The starting design was a 116-residue nanobody that set all three of its CDR loops against a DUF3617 domain-containing protein from the Telluria group. All structures and binding effects here were model predictions, and experiments might show otherwise.

Target: MLKLPLQLAALSLAGGAGAGDSEPGPYKKAATTYRIYGGSLGDPTVPTVKNKKVAISMEGQAARELFEEIGPDKHDPCMEGSGTRVRFRDKGNVMCSRSKEGEYVCSFGFDLRDGKSIGGSLC

Starting design: QLQLVESGGGLVQAGGSMRLSCAASGTSRIHYAGWHRQAPGKQRELVAKIAGTLISYDDSVKGRFTISRDNTKNTVYLQMNSLKVEDTAVYYCAAPKLPNSPELYWGQGTQVTVSS

Here is the predicted structure of the unmutated complex.
């Protein structure tokens, strides 16, 4: 059971009638790479009808925008001590990072038999 | 661009020791790295991995090989003790293109030959 605090209408800086945007922004190009594979991400095989997946890596502005939307930062043992900030959802299946040099990457993946999210990041 | 250079390979007698180095140059520090090896006629296999506080080894090298990292030199090491003839392979280090990326950069490889 989720309890939300009552907020006064006077505290809404988006105005009473409308939010800032009436629709999402335009579609944008994203720099991505991908691999279609079978087996597991750490030990991939040639995909088959019964065993096929995709891993997708997204970089640049698109990755930065996704990183900003899935806060807050979370602890990730794989990046311990690197200065890399990590954000994720669904136990890491949607995962974005920002290196200490300011480079952004997001990783995802799907089982292509049923469309389930399975992640695209290997630790 | 991240570049990885392995060194330290060569010829060693069974029972001996050898230390491999993987130096990173370019833009990124090595905070995740794996050592892989490929023996003649076999698939490349992960031997040891270090990522943040996590270290793991293939069962065939546990207790004999040790992976470590020196962040001040941007270098990862593989100390190989009690070497066996079956450890003969080309050894490669690998690190992600970007932190958390599934894409790996690979070094050129260094030959380790263990004679009986």
């Amino acid at each position: 059971m989720l309890k939300l605090p009552l907020q006064l209408a006077a505290l809404s800086l988006a105005g009473g009638a409308g939010a800032g945007d009436s629709e999402p922004g335009p579609y944008k190009k994203a720099a991505t790479t991908y691999r279609i594979y079978g087996g597991s991400l750490g030990d991939p095989t040639v995909p088959t009808v019964k065993n096929k997946k995709v891993a997708i890596s997204m970089e640049g502005q698109a990755a930065r925008e996704l990183f900003e939307e899935i806060g807050p930062d979370k602890h990730d043992p794989c990046m311990e001590g690197s200065g890399t900030r990590v954000r994720f959802r669904d136990k890491g299946n949607v995962m974005c990072s920002r290196s200490k040099e300011g480079e952004y990457v997001c990783s995802f993946g799907f089982d292509l038999r049923d469309g389930k999210s399975i992640g695209g990041s290997l630790c | 661009q991240l570049q990885l250079v392995e060194s330290g390979g060569g010829l060693v007698q069974a029972g001996g020791s050898m230390r491999l180095s993987c130096a990173a140059s370019g833009t990124s520090r090595i905070h995740y790295a794996g050592w892989h090896r490929q023996a003649p006629g076999k698939q490349r296999e992960l031997v040891a991995k270090i990522a943040g506080t996590l270290i793991s080894y293939d069962d065939s090298v546990k207790g004999r090989f040790t992976i470590s990292r020196d962040n001040t030199k941007n270098t990862v090491y593989l100390q190989m003790n009690s070497l066996k003839v079956e450890d003969t392979a080309v050894y490669y280090c690998a690190a992600p293109k970007l932190p958390n990326s599934p894409e790996l950069y690979w070094g050129q490889g260094t030959q380790v030959t263990v004679s009986s």

Numbering is sequential along each chain. In CDR1, His31 and Tyr32 rested on the target's Ser82 and Cys123, while CDR2 met a short target helix at Pro77 and Cys78. CDR3 lay across the target's strands and reached the loop at Gly120 and Ser121.

## Step 1: Position 97

Arginine in place of Lys97, in CDR3, strengthened predicted binding, and the variant became the parent, the design on which further changes were made. Lysine had found no steady partner, whereas arginine formed salt bridges with the target's Glu59 and Glu103. The charge was unchanged, so the broader guanidinium group probably spanned the two carboxylates better.

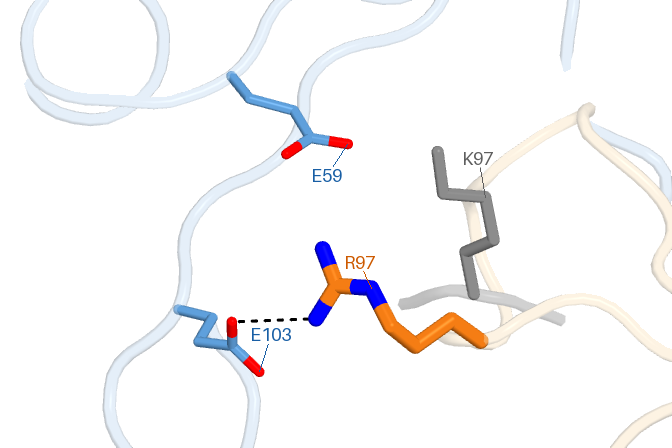
Arginine (new, orange) in place of Lys97 (old, gray), with the target's Glu59 and Glu103 (blue). In every panel, a dashed line is a polar contact in that particular model; the discussion ignores those that don't recur across predictions.

## Step 2: Positions 29 and 31

With serine in place of Arg29 and isoleucine in place of His31, the modelled interface became stronger, and both CDR1 changes were kept. Arginine had only grazed the target's Ser82 and Lys100, and serine made no lasting contact. Isoleucine leaned on target Ser82 as histidine had. These contacts did not explain the gain.

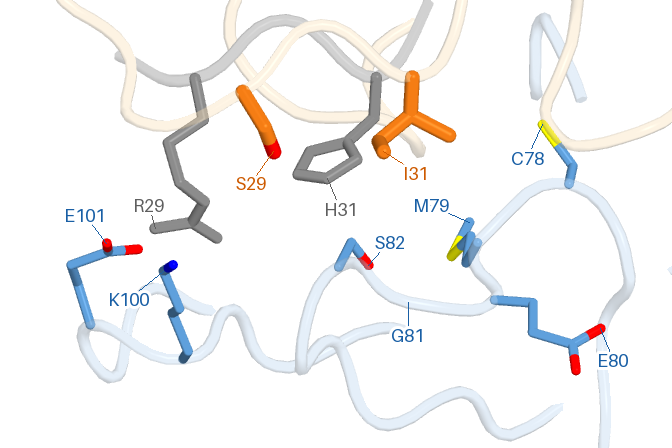
Serine in place of Arg29 and isoleucine in place of His31, with target Cys78 through Ser82, Lys100 and Glu101.

## Step 3: Positions 28 and 102

The variant with threonine in place of Ser28 and glycine in place of Pro102 was expected to bind more tightly, and it became the parent. Neither residue at CDR1 position 28 engaged the target firmly. In CDR3, proline's packing on target Leu41 and Ser57 gave way to a hydrogen bond between the backbones of glycine and target Gly120. Glycine's flexibility and amide hydrogen may have helped, although the changes were not tested separately.

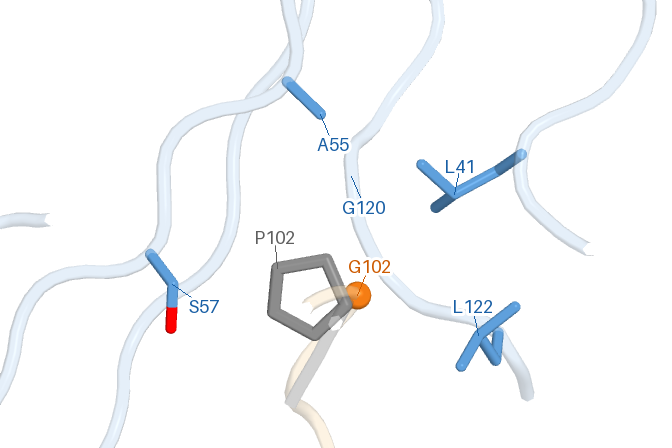
Glycine in place of Pro102, with target Leu41, Ser57 and Gly120.

## Step 4: Positions 99 and 100

The binder bearing asparagine in place of Pro99 and tyrosine in place of Asn100 fell far below the parent in the predictions and was dropped. Proline had touched target Met79, and Asn100 had hydrogen-bonded to target Met95, Val105, Ser107 and Ser121. The variant could not be placed reliably, so disruption of this CDR3 network was only a plausible cause.

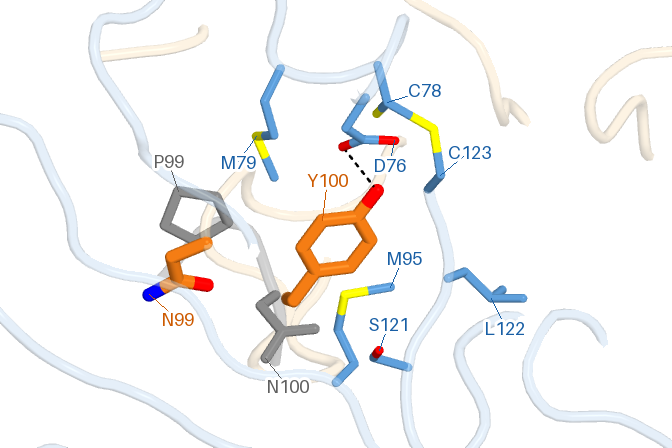
Asparagine in place of Pro99 and tyrosine in place of Asn100, with target Met79, Met95 and Ser121.

## Step 5: Positions 52 and 98

Serine in place of Gly52, with isoleucine in place of Leu98, probably made no real difference to predicted affinity, and neither was kept. In CDR2, glycine had brushed target Cys78, while serine hydrogen-bonded to the backbone of target Glu80. In CDR3, isoleucine retained leucine's packing on target Glu59, Glu103 and Val105. Gains and losses elsewhere may have cancelled.

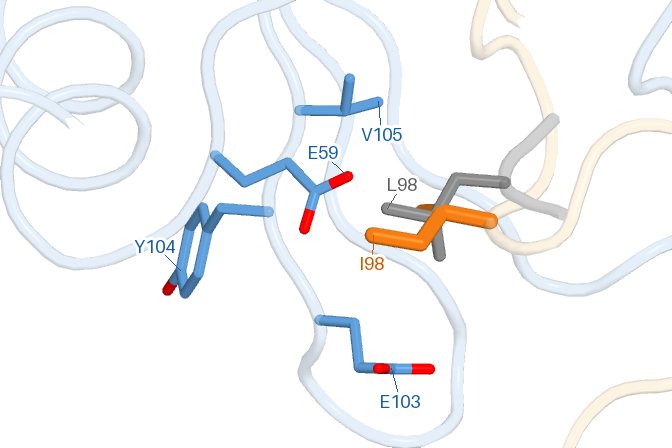
Isoleucine in place of Leu98, with target Glu59, Glu103 and Val105.

## Step 6: Positions 31 and 100

All told, asparagine in place of Ile31 and glycine in place of Asn100 gave stronger computed binding and a new parent. Asn31 exchanged packing on target Cys78 for a hydrogen bond to its backbone. Gly100 gave up the side-chain contacts but kept its backbone bonds to target Ser107 and Ser121. Its neighbours Pro99 and Ser101 gained backbone bonds to target Ser97 and Leu122, suggesting a better-seated loop, though neither change could be credited alone.

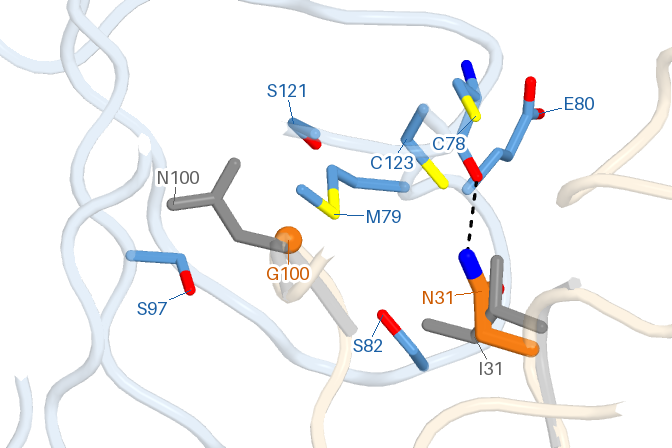
Asparagine in place of Ile31 and glycine in place of Asn100, with target Cys78, Ser97 and Ser121.

## Step 7: Position 96

The consequence of phenylalanine in place of Pro96 was greatly weakened predicted binding, so proline stayed. It had rested on target Leu122 near the start of CDR3, and its rigid ring may have shaped the loop. The variant had no dependable pose to interpret.

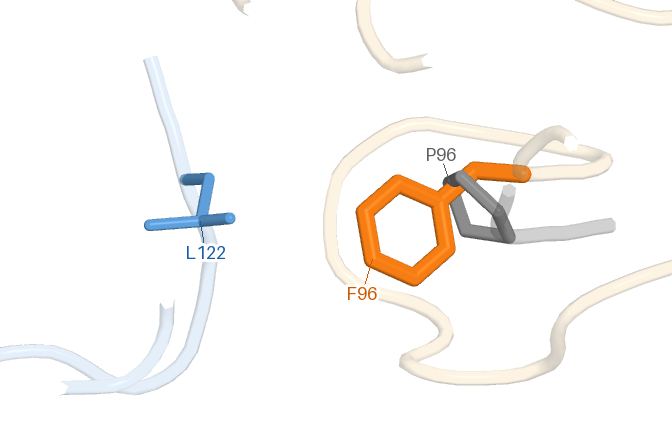
Phenylalanine in place of Pro96, with target Leu122.

## Step 8: Position 53

With isoleucine in place of Thr53, the modelled interface became weaker, and the change was discarded. This CDR2 threonine had skimmed target Pro77 and Glu80, whereas isoleucine held no steady contact. The binder's Arg97 also lost its bridge to target Glu103, for no evident local reason.

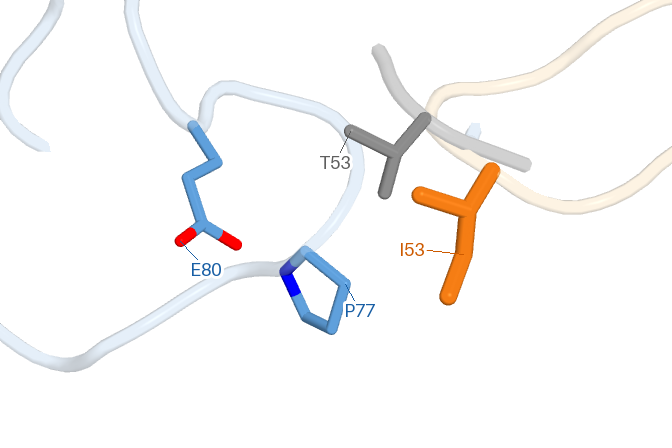
Isoleucine in place of Thr53, with target Pro77 and Glu80.

## Step 9: Position 32

The variant with valine in place of Tyr32 was expected to bind far more weakly than the parent and was set aside. The CDR1 tyrosine had lain against target Leu122 and Cys123, but valine only grazed Cys78, Met79 and Leu122. It was probably too short to replace the aromatic ring.

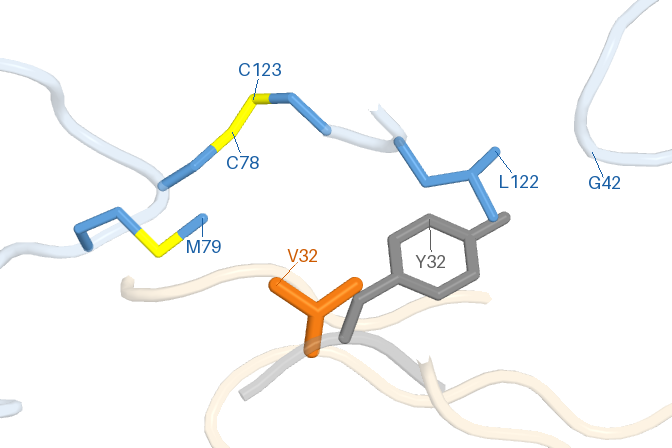
Valine in place of Tyr32, with target Cys78, Met79, Leu122 and Cys123.

## Step 10: Position 101

The binder bearing proline in place of Ser101 badly underperformed the parent in the predictions and was not kept. This CDR3 serine had paired its backbone with that of target Leu122. Proline lacks an amide hydrogen and restricts the chain, which could have prevented that pairing, although no trustworthy pose emerged.

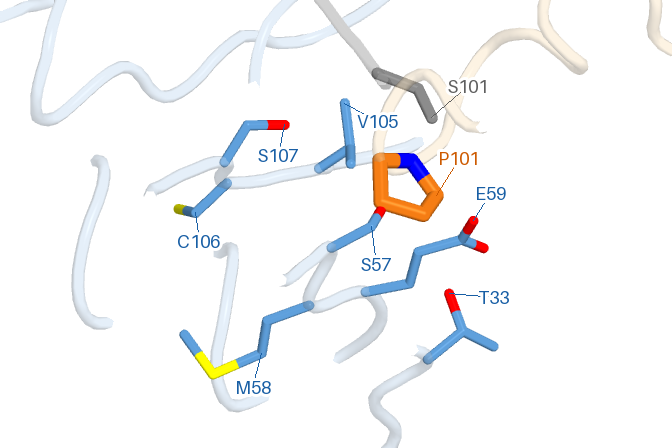
Proline in place of Ser101, laid onto the parent's pose, with target Ser57, Val105 and Ser107.

## Step 11: Position 104

Asparagine in place of Leu104 read as a large loss in predicted affinity, and leucine remained. Late in CDR3, it had covered target Gly42 and Leu122. A polar amide presumably suited that nonpolar contact poorly, but the variant's placement was uncertain.

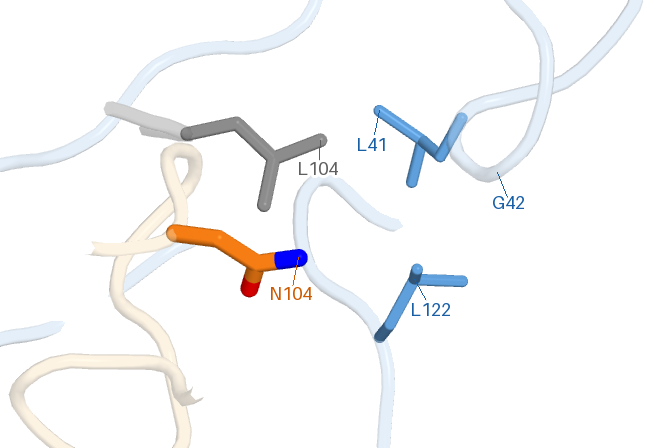
Asparagine in place of Leu104, with target Leu41, Gly42 and Leu122.

## Step 12: Positions 32 and 99

Taken together, valine in place of Tyr32 and asparagine in place of Pro99 gave far weaker computed binding, and the parent stood. Tyrosine had contacted target Leu122 and Cys123, and proline target Thr84 and Ser97. No reliable pose was found. Valine alone had already been very costly, so asparagine's share was unknown.

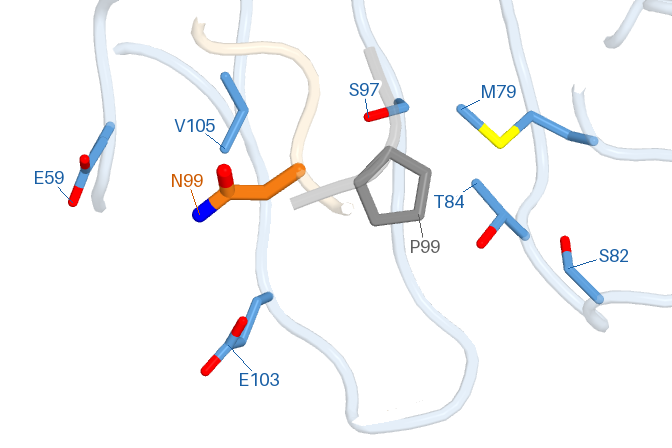
Asparagine in place of Pro99, with target Met79, Thr84 and Ser97.

## Step 13: Position 102

Phenylalanine in place of Gly102 sharply weakened predicted binding and was rejected. The ring packed widely, on target Tyr34, Leu41, Ala55, Ile56, Ser57 and Leu122, but the backbone bond to target Gly120 vanished. The binder's Pro96 and Arg97 also lost contacts, suggesting that the added bulk displaced CDR3.

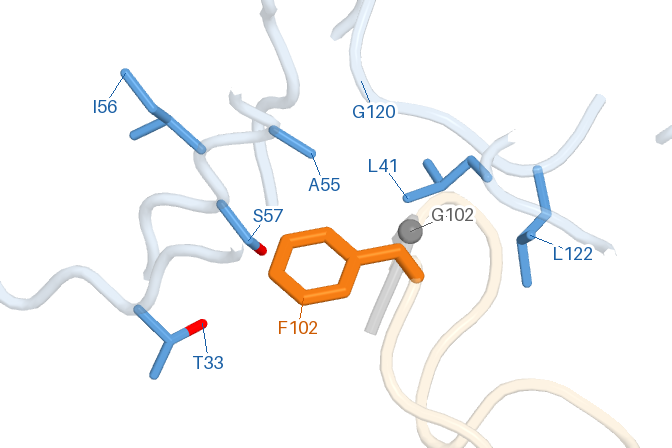
Phenylalanine in place of Gly102, with target Leu41, Ser57, Gly120 and Leu122.

## Step 14: Positions 99 and 100

With phenylalanine in place of Pro99 and tyrosine in place of Gly100, the modelled interface became far weaker, and neither was retained. Phenylalanine kept proline's partners and added target Ser82. Tyrosine hydrogen-bonded to target Asp76 and packed around Met95, but the loop's backbone bonds to target Ser121 and Leu122 were lost. The new packing apparently could not compensate.

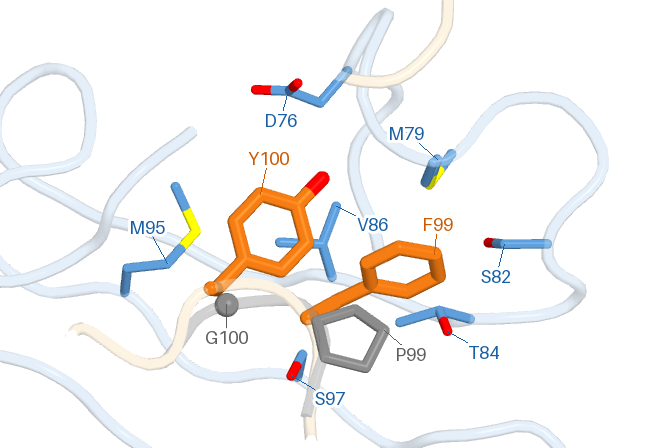
Phenylalanine in place of Pro99 and tyrosine in place of Gly100, with target Asp76, Ser82, Thr84 and Met95.

## Step 15: Position 100

The variant with glutamine in place of Gly100 was expected to bind more weakly, so glycine stayed. Glutamine hydrogen-bonded to target Asp76 and Ser121 and lay against Met79 and Met95. Again the loop lost its backbone bonds to target Ser121 and Leu122, which seemed to matter more than added side-chain contacts.

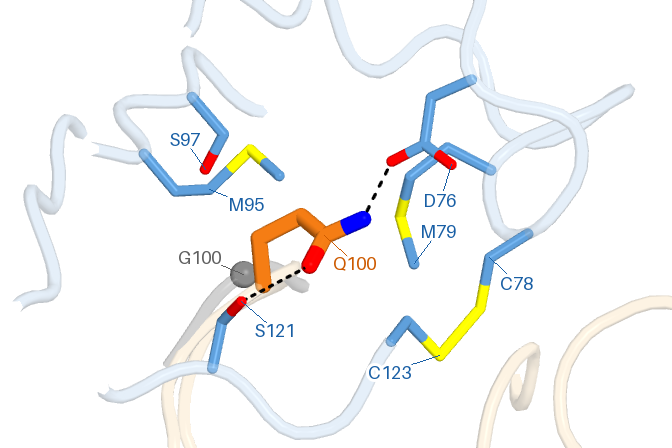
Glutamine in place of Gly100, with target Asp76, Met79, Met95 and Ser121.

## Step 16: Position 54

The binder bearing isoleucine in place of Leu54 outperformed the parent in the predictions and succeeded it. Leucine had scarcely reached target Cys78, whereas isoleucine sat against both Pro77 and Cys78. The binder's Ala51 also met Cys78, and its Thr53 gained a backbone bond with Pro77. Branching nearer the backbone may have fitted CDR2 more snugly to this helix.

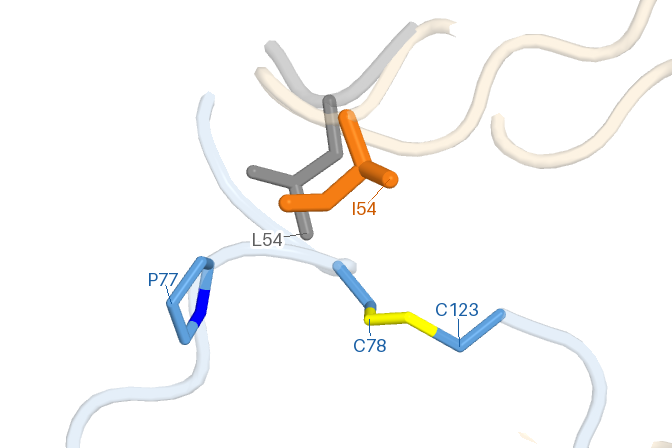
Isoleucine in place of Leu54, with target Pro77, Cys78 and Cys123.

## Step 17: Position 52

Asparagine in place of Gly52 amounted to a loss in predicted affinity and was not adopted. Glycine's backbone bond with target Cys78 gave way to packing there and a side-chain bond to the backbone of target Pro77. The binder's Lys49 also lost its bond to target Cys123. Serine had been tolerated in an earlier paired change, so asparagine's greater size may have been responsible.

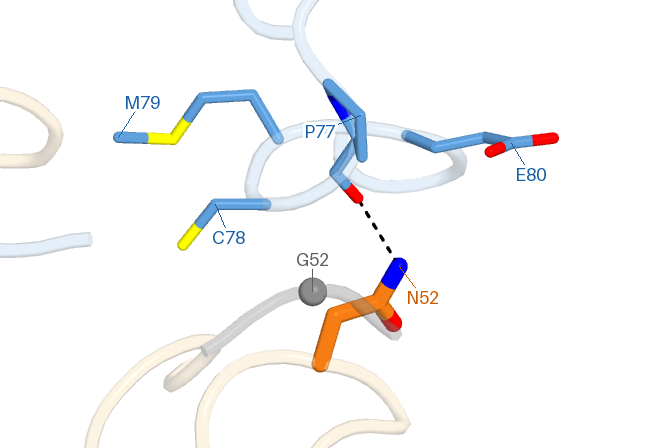
Asparagine in place of Gly52, with target Pro77 through Glu80.

## Step 18: Positions 100 and 102

Overall, alanine in place of Gly100 and valine in place of Gly102 gave much weaker computed binding, and both glycines stayed. Alanine touched target Met95 and Val105, and valine target Ala55, Ser57 and Gly120, but the backbone bonds to target Ser121 and Gly120 disappeared. Even these modest side chains, taken together, seemed to crowd the loop.

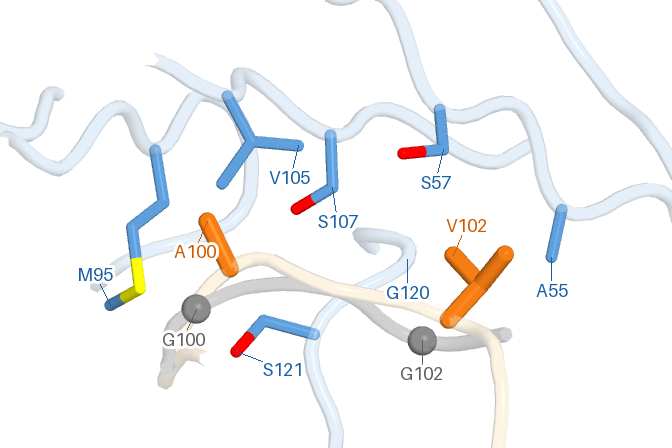
Alanine in place of Gly100 and valine in place of Gly102, with target Ser57, Met95, Gly120 and Ser121.

## Step 19: Positions 49 and 97

The consequence of glutamine in place of Lys49 and asparagine in place of Arg97 was far weaker predicted binding, and both were discarded. Lysine, in CDR2, had bonded to the backbone of target Cys123, and arginine had bridged target Glu59 and Glu103. Neither replacement held a steady contact, probably for want of length and charge, though their separate costs were unresolved.

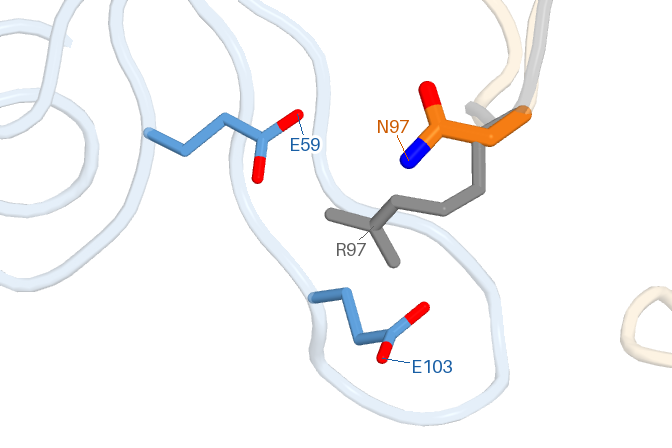
Asparagine in place of Arg97, with target Glu59 and Glu103.

## What the predictions favored

The best design came from step 16 and ranked far above the start, with a confidently predicted interface. It carried Thr28, Ser29, Asn31, Ile54, Arg97, Gly100 and Gly102.

Final design: QLQLVESGGGLVQAGGSMRLSCAASGTTSINYAGWHRQAPGKQRELVAKIAGTIISYDDSVKGRFTISRDNTKNTVYLQMNSLKVEDTAVYYCAAPRLPGSGELYWGQGTQVTVSS

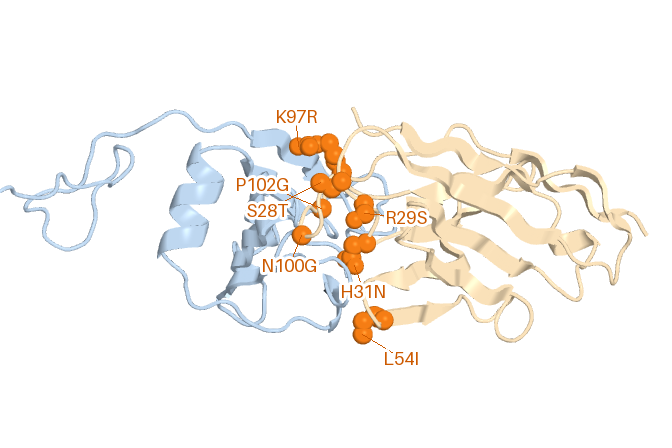
The final complex, with the target pale blue, the binder pale orange and side chains that differ from the start as orange spheres.

The predictions favored a CDR3 whose backbone could hydrogen-bond to the target's Gly120 through Leu122, with glycines at binder positions 100 and 102 flanking Ser101. They preferred arginine at 97 for the target's paired glutamates, and retained the binder's aromatic Tyr32 and nonpolar Pro96 and Leu104 around target Leu122. At the target's short helix, they favored a small residue at binder position 52, threonine over isoleucine at 53, and isoleucine over leucine at 54. The binder's Asn31 and Lys49 supplied hydrogen bonds to the target backbone, though neither was tested alone.

The changes to avoid were added bulk at 100 or 102, proline at 101, and replacement of the side chains around target Leu122. In this series, extra side-chain packing repeatedly scored worse when it came at the cost of the backbone hydrogen bonds to the target's Gly120 through Leu122.